Nanobody variants against a DUF3224 domain-containing protein

Our target is a DUF3224 domain-containing protein, or one domain of it: MKSLLLFALFSATLFAQAPKGKTMHATGSFEVKLTPQQSTSETTPDPTRGRMSIDKHFHGALEGTSLGEMLSGGNPATGSAGYVAIERVTGTLDGKSGSFLLQHSATMHAGQFSLTITVIPGSGTGELVGLAGSMNIVIEGGKHSYTFEYTLP

Our starting binder is this nanobody: QVQLQESGGGLVQPGGSLRLSCAASGGTIDGWANSWVRQAPGEGREWVSSINLLIDVIFYADSVKGRFTIARDNVKNTLYLLMDSLKSDDTAVYYCAKQSRGSSGRNVIHWGQGTQVTVSS

Predicted starting complex, target first:
Amino acid sequence: MKSLLLFALFSATLFAQAPKGKTMHATGSFEVKLTPQQSTSETTPDPTRGRMSIDKHFHGALEGTSLGEMLSGGNPATGSAGYVAIERVTGTLDGKSGSFLLQHSATMHAGQFSLTITVIPGSGTGELVGLAGSMNIVIEGGKHSYTFEYTLP
Amino acid sequence: QVQLQESGGGLVQPGGSLRLSCAASGGTIDGWANSWVRQAPGEGREWVSSINLLIDVIFYADSVKGRFTIARDNVKNTLYLLMDSLKSDDTAVYYCAKQSRGSSGRNVIHWGQGTQVTVSS
């Protein structure tokens, strides 16, 4: 009876130690169009919340497009706001083709601002299966650029 | 490397107007966000208004909403605060800020030197 329990624990440990690839860096630029969308969840709009579609064109080490959705909300009168977004990127990353999902989480409170953008684990397709990473966005001189730190198996 | 310099402050009577400017040099005015904050004597800093460039939204503190307007002119590389219907409670040093994230992923806040606004009869 004790032998079956030890075997199960050993198997779970092995799956938790999947190998990681080398950390890579991808950079480039993008254009973005945000289009306001009507809420689908209520008959009376809440003016403190918003919904937008996302349409991006990526250039550089990541070449392709993305489509997605943004939900925003907060209390601008107190300096509090936030948004979440999910977008599917389709194209090539350093010459490897496929797609993946990016997830955004952002907050603004009392002049403090944060944003994280990460690859949703398991969302990679084609040559991008097993993709993991995070993206940074830089806005400067009217231009949007990204830096993308990622791994592939 | 970017430096911010405010101007346009001064003494004004209640109900008056001022236009503050924040000129950038050594870099661009835009980033993740542009903000105005103020500090009255003996008080902490109070957030006034922001432009969020990631979601293209403008925010105002409740205390200034409807009276103040934030704007940015990328050609002149300048952030503005148009202040109307000024009250004595608006007396403060006003600072502009640029919040950006560089290619390293690090948040950086650049502050201006401040400009005094005094509202008194």

The site is mostly strand surface, including target F113, L115 and S134 through E140, with loops around A77, G111 and G141. Numbering runs sequentially along each chain, without an antibody scheme. However plausible they look, all structures and outcomes here are computed, not measured.

We begin with D30N+G31M+Q99R. Binder D30 hydrogen-bonds to the backbone of target G141 and G142, G31 grazes target I139, and Q99 rests on target F113. The binder bearing these substitutions is predicted to badly underperform the running best, our starting design. It has no reliable placement, so we cannot assign blame.

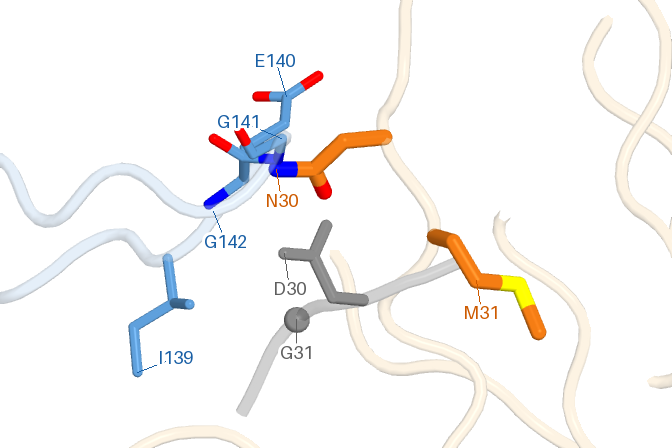
D30N+G31M overlaid on the earlier pose near target I139 through G142, with old side chains gray, new ones orange and the target blue. The close-ups each come from a single predicted structure, whose polar contacts are dashed; only those that persist from model to model count as bonds in the text.

Next comes I58T, at a CDR2 position with no lasting target contact. If we introduce it, we see far looser predicted binding. The pose becomes uncertain, and the contacts do not explain why.

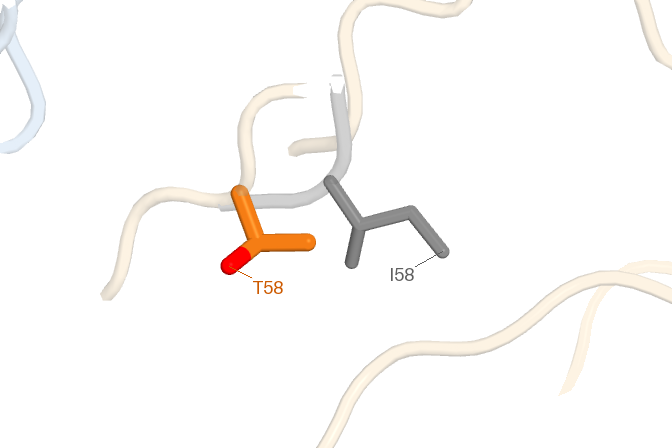
I58T, with no target residue close enough to draw.

In D30H+N52Y+I55M, D30 holds the target's G141 loop, N52 brushes target M108 and F113, and I55 lies against target M70 and Y83. Placed in the running best, the set shifts predicted binding unfavorably. No clear pose emerges, though histidine may be unable to copy the aspartate's hydrogen bonds.

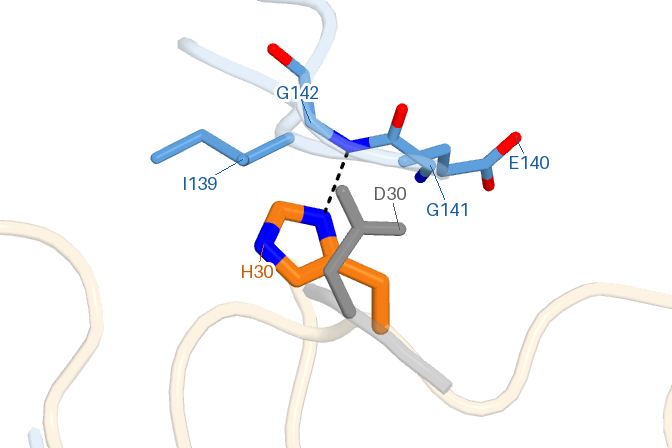
D30H beside target I139 through G142.

Now take W32L+R101Q+S103R. W32 touches target F113 and L115 and bonds to the I137 backbone, R101 bonds to the target's L115 backbone, and S103 skims target N136, V138 and T147. This binder is predicted to perform about like the running best, which stays. L32 meets target F113, I137 and I139, Q101 keeps the L115 bond, and the R103 backbone bonds to target N136. Gains and losses may cancel.

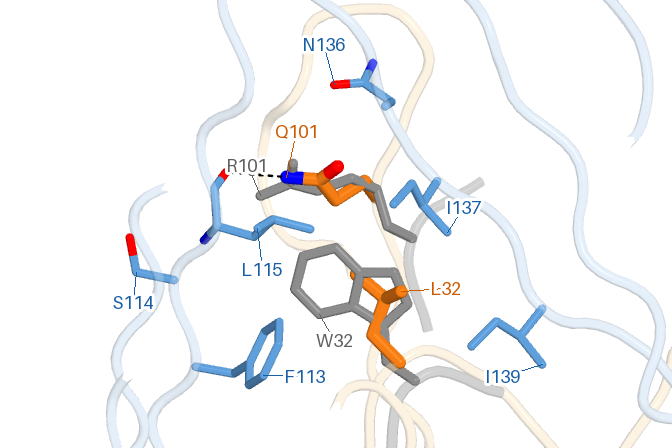
W32L+R101Q among target F113, L115, N136, I137 and I139.

G102R+S103T+N107D lies wholly in CDR3. The G102 backbone bonds to target N136, S103 makes only glancing contacts, and N107 bonds to the backbone of target F113. If we introduce these, we see tighter predicted binding, so we carry them forward. R102 keeps the backbone bond, T103 settles against target T147, and D107 loses the F113 bond. Threonine's extra methyl may help, but its effect is not isolated.

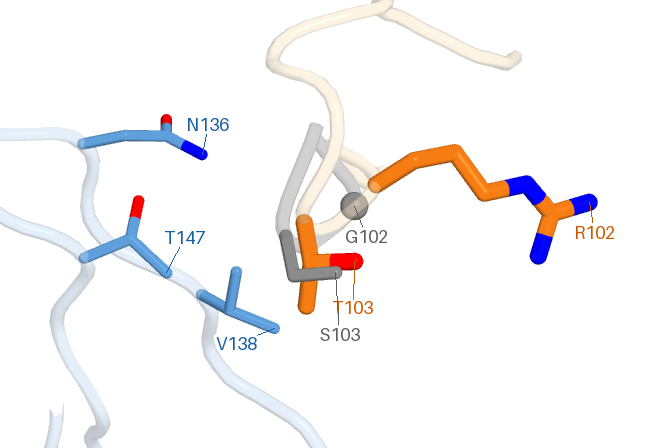
S103T+G102R against target N136, V138 and T147.

Consider T28V+Q99Y+R102D. T28 and Q99 bond to the target backbone at G141 and F113 respectively, and the R102 backbone bonds to target N136. In the running best, this set shifts modelled binding very unfavorably. The complex is left unresolved; perhaps valine's missing hydroxyl or tyrosine's bulk disrupts those bonds.

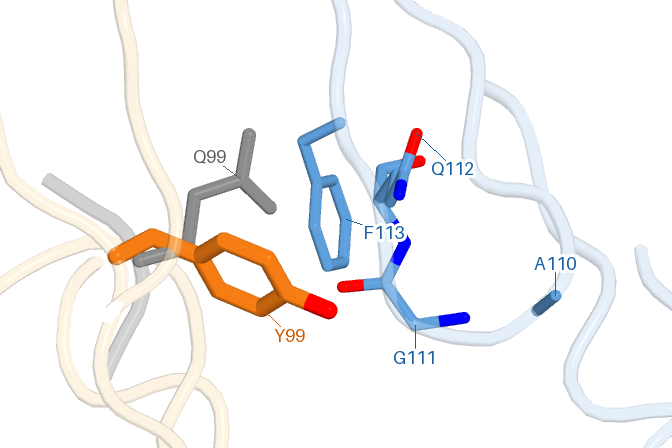
Q99Y overlaid on the earlier pose near target A110 through F113.

With A33G+F59L+T103V, we alter the residues touching target F113, the A81 and M108 pair, and T147, respectively. This binder is predicted to fall far short of the running best. Its position is unclear, but smaller side chains at 33 and 59 could leave hydrophobic surface uncovered.

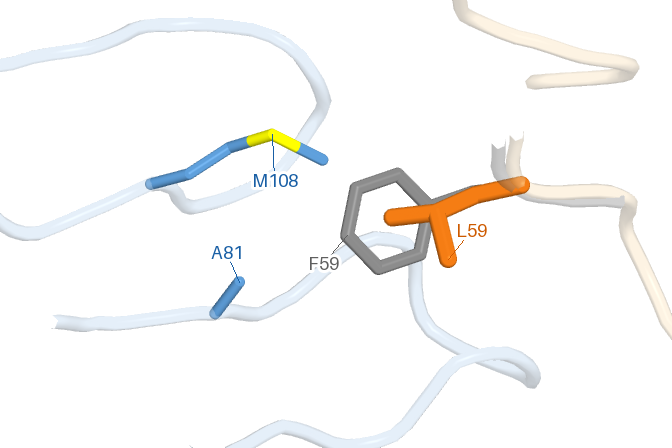
F59L overlaid on the earlier pose beside target A81 and M108.

What about T103Y alone, where threonine sits against target T147? If we introduce it, we see tighter computed binding, and it joins the running best. Y103 spans target V138, S145 and T147, so the broad ring probably covers strand surface that threonine cannot reach.

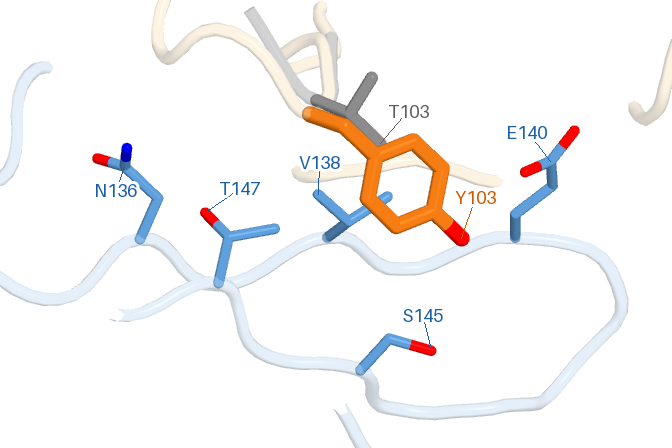
T103Y among target N136, V138, E140, S145 and T147.

G31K changes the CDR1 glycine that lightly contacts target I139. Placed in the running best, it shifts predicted binding sharply for the worse. We get no dependable pose. The loop may lack room for a side chain, or need a backbone shape that favors glycine.

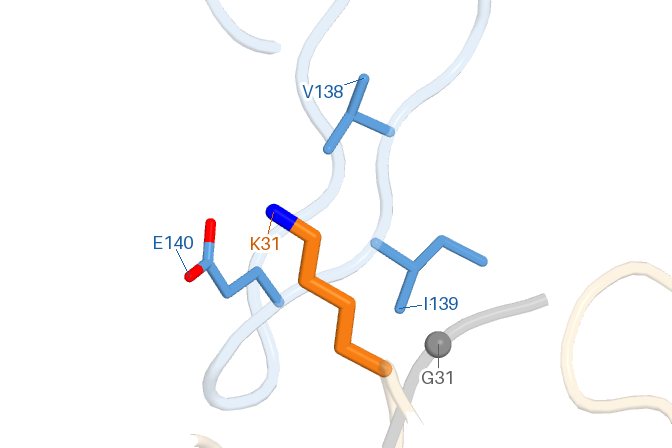
G31K overlaid on the earlier pose near target V138, I139 and E140.

In T28Y+F59Y+R101D, T28 touches target G141, F59 covers target A81 and M108, and R101 bonds to target L115 and N136. This binder is predicted to greatly underperform the running best. Both tyrosines keep and extend their contacts, while D101 loses both bonds and merely grazes target V138. The short, acidic aspartate is thus the likeliest cause, though it is not tested alone.

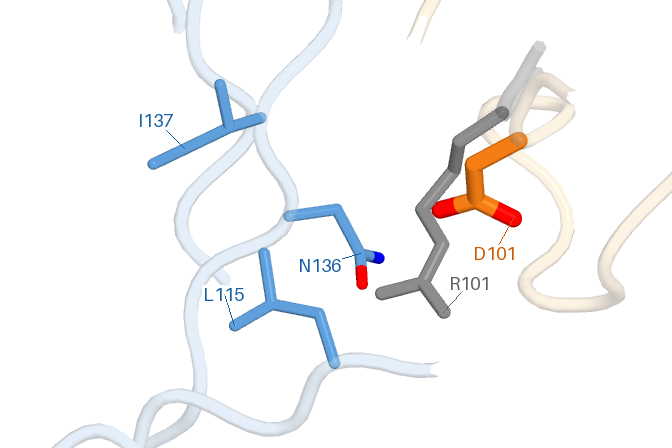
R101D beside target L115, N136 and I137.

Then we have T28V+G31S+R102E. T28 leans on target G141, while G31 and R102 just reach target I139 and V138. If we introduce these, we see much looser predicted binding. No settled pose results. Even serine may be too much at 31, although either partner could contribute.

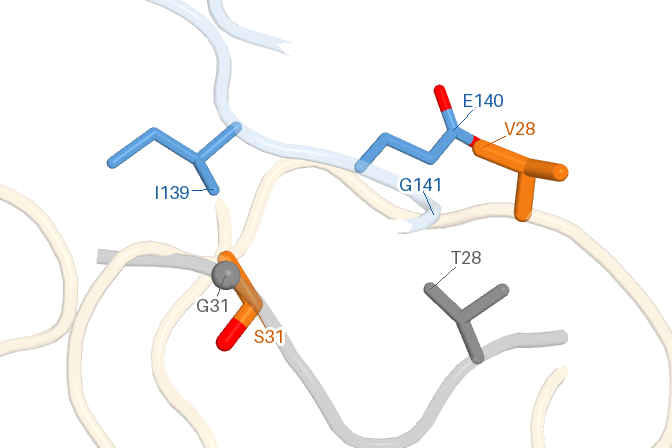
T28V+G31S overlaid on the earlier pose near target I139, E140 and G141.

Now W32L appears alone. The tryptophan lies across target F113, S114 and L115 and bonds to the I137 backbone. In the running best, leucine shifts computed binding unfavorably. It touches target F113 and I139, but lacks the indole's breadth and hydrogen-bond donor. Its earlier companions may have masked that cost.

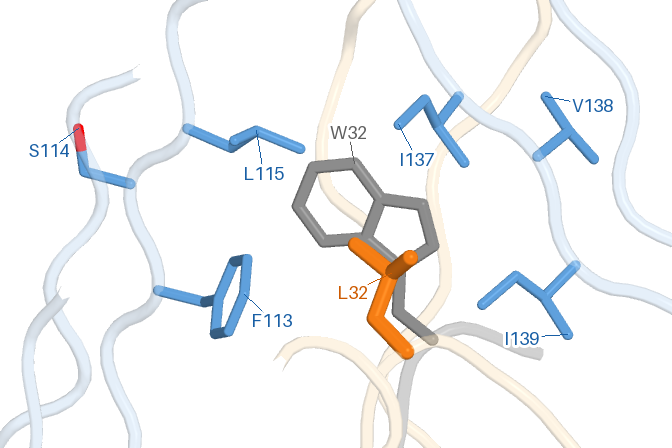
W32L between target F113 through L115 and I137 through I139.

R102T+G105F replaces CDR3 residues that scarcely meet target V138 and N136, respectively. The binder bearing the pair is predicted to outperform the running best, and takes its place. The T102 backbone bonds to target N136, and F105 spreads over target S134, M135, N136, T147 and E149, while Y103 gives up its packing against T147. The new ring plausibly buries more strand surface, but the pair shares the credit.

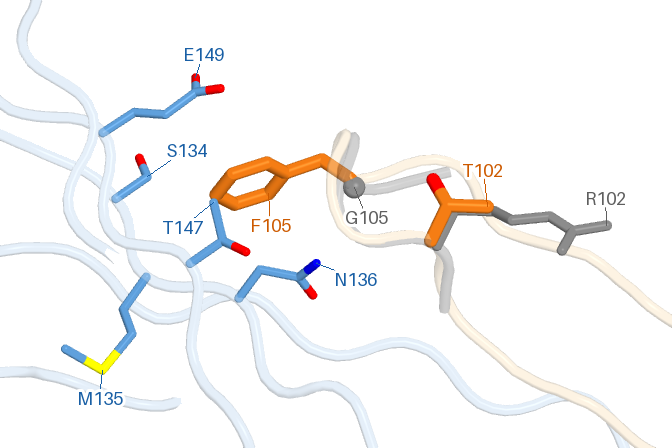
G105F+R102T against target S134, M135, N136, T147 and E149.

N34L changes a CDR1 residue with no persistent target contact. If we introduce it, we see roughly steady predicted binding, and the running best stays. L34 also stays off the target. Binder G31 gains a backbone bond to target I139 while L54 loses contact with target L115, among small shifts that may balance.

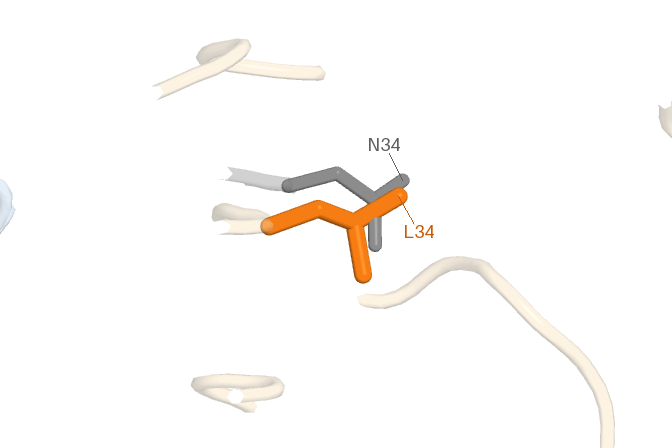
N34L, with no target residue within drawing range.

In Q99L+R101W+F105N, Q99 and R101 bond to the target backbone at F113 and L115, and F105 covers the patch around target M135. Placed in the running best, these shift predicted binding very unfavorably. Without a trustworthy pose, we can only suspect that polar anchors and aromatic coverage both suffer.

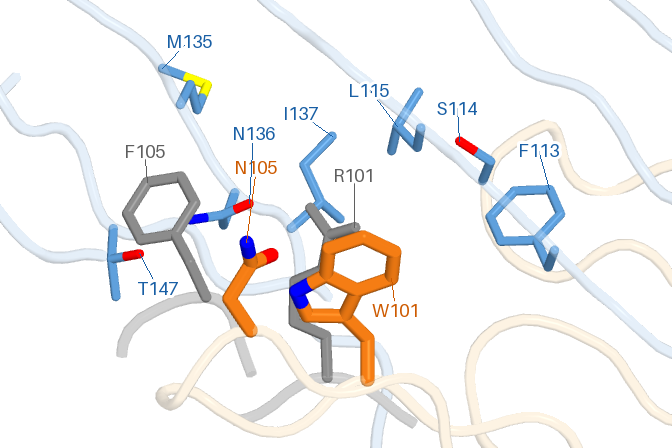
R101W+F105N near target F113, L115, M135, N136 and T147.

D30N+G31L+S50L alters D30 on the target's G141 loop, G31 beside target I139, and S50, which skims target G111 and F113. This binder is predicted to trail far behind the running best. Its placement is uncertain; leucines may crowd spaces suited to small residues.

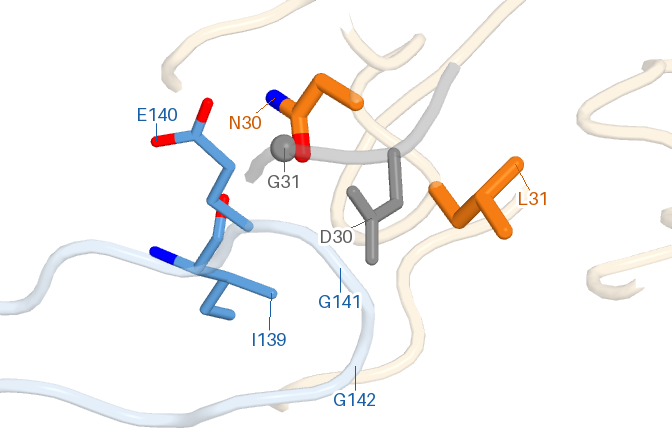
D30N+G31L overlaid on the earlier pose near target I139 through G142.

Now take N34L+I58T+I109F. Neither N34 nor I58 consistently meets the target, and I109 rests on target Q112. If we introduce these, we see tighter predicted binding, and all are kept. F109 stays on Q112, perhaps offering a broader face, while L34 and T58 remain out of steady contact. Binder G31 gains the backbone bond to target I139, and R101 loses its bond to target L115. The contacts do not explain why I58T, so costly earlier, is tolerated here.

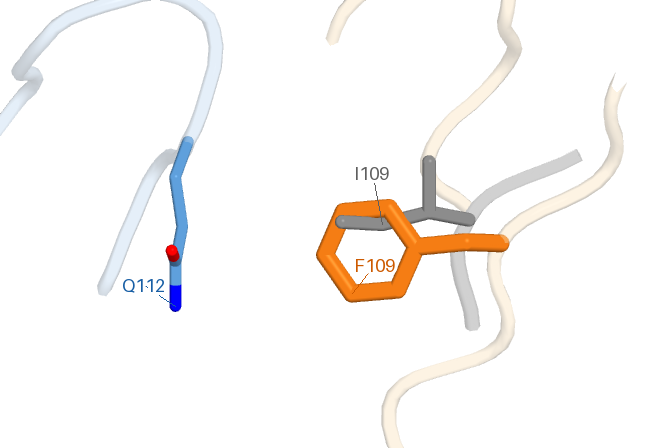
I109F beside target Q112.

That design is the overall best, predicted to bind far better than the start, with a confidently modelled interface: QVQLQESGGGLVQPGGSLRLSCAASGGTIDGWALSWVRQAPGEGREWVSSINLLIDVTFYADSVKGRFTIARDNVKNTLYLLMDSLKSDDTAVYYCAKQSRTYSFRDVFHWGQGTQVTVSS

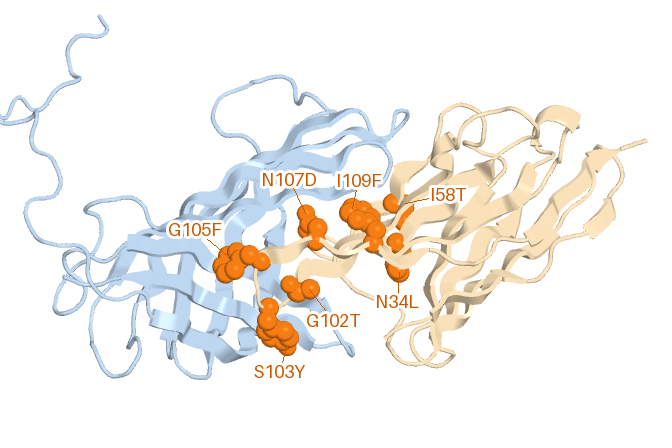
The final complex, with the target pale blue, the binder pale orange and side chains that differ from the start as orange spheres.

So what does this target want? The predictions favor hydrophobic cover over target F113, I137 and I139 from binder W32 and L54, with I55 on target M70 and F59 on target A81 and M108. They favor aromatic rings at binder 103 and, with less isolated evidence, at 105 and 109. They also favor polar anchors: binder D30 on the target's G141 loop, Q99 on its F113 backbone, and R101 and the backbone of 102 on its N136.

They argue against replacing binder G31 or shrinking W32. More tentatively, because these substitutions come only in groups, they disfavor replacing D30, F59 or Q99, or putting acidic side chains at 101 or 102. And a position without target contact, such as binder 58, is best judged within the design that carries it.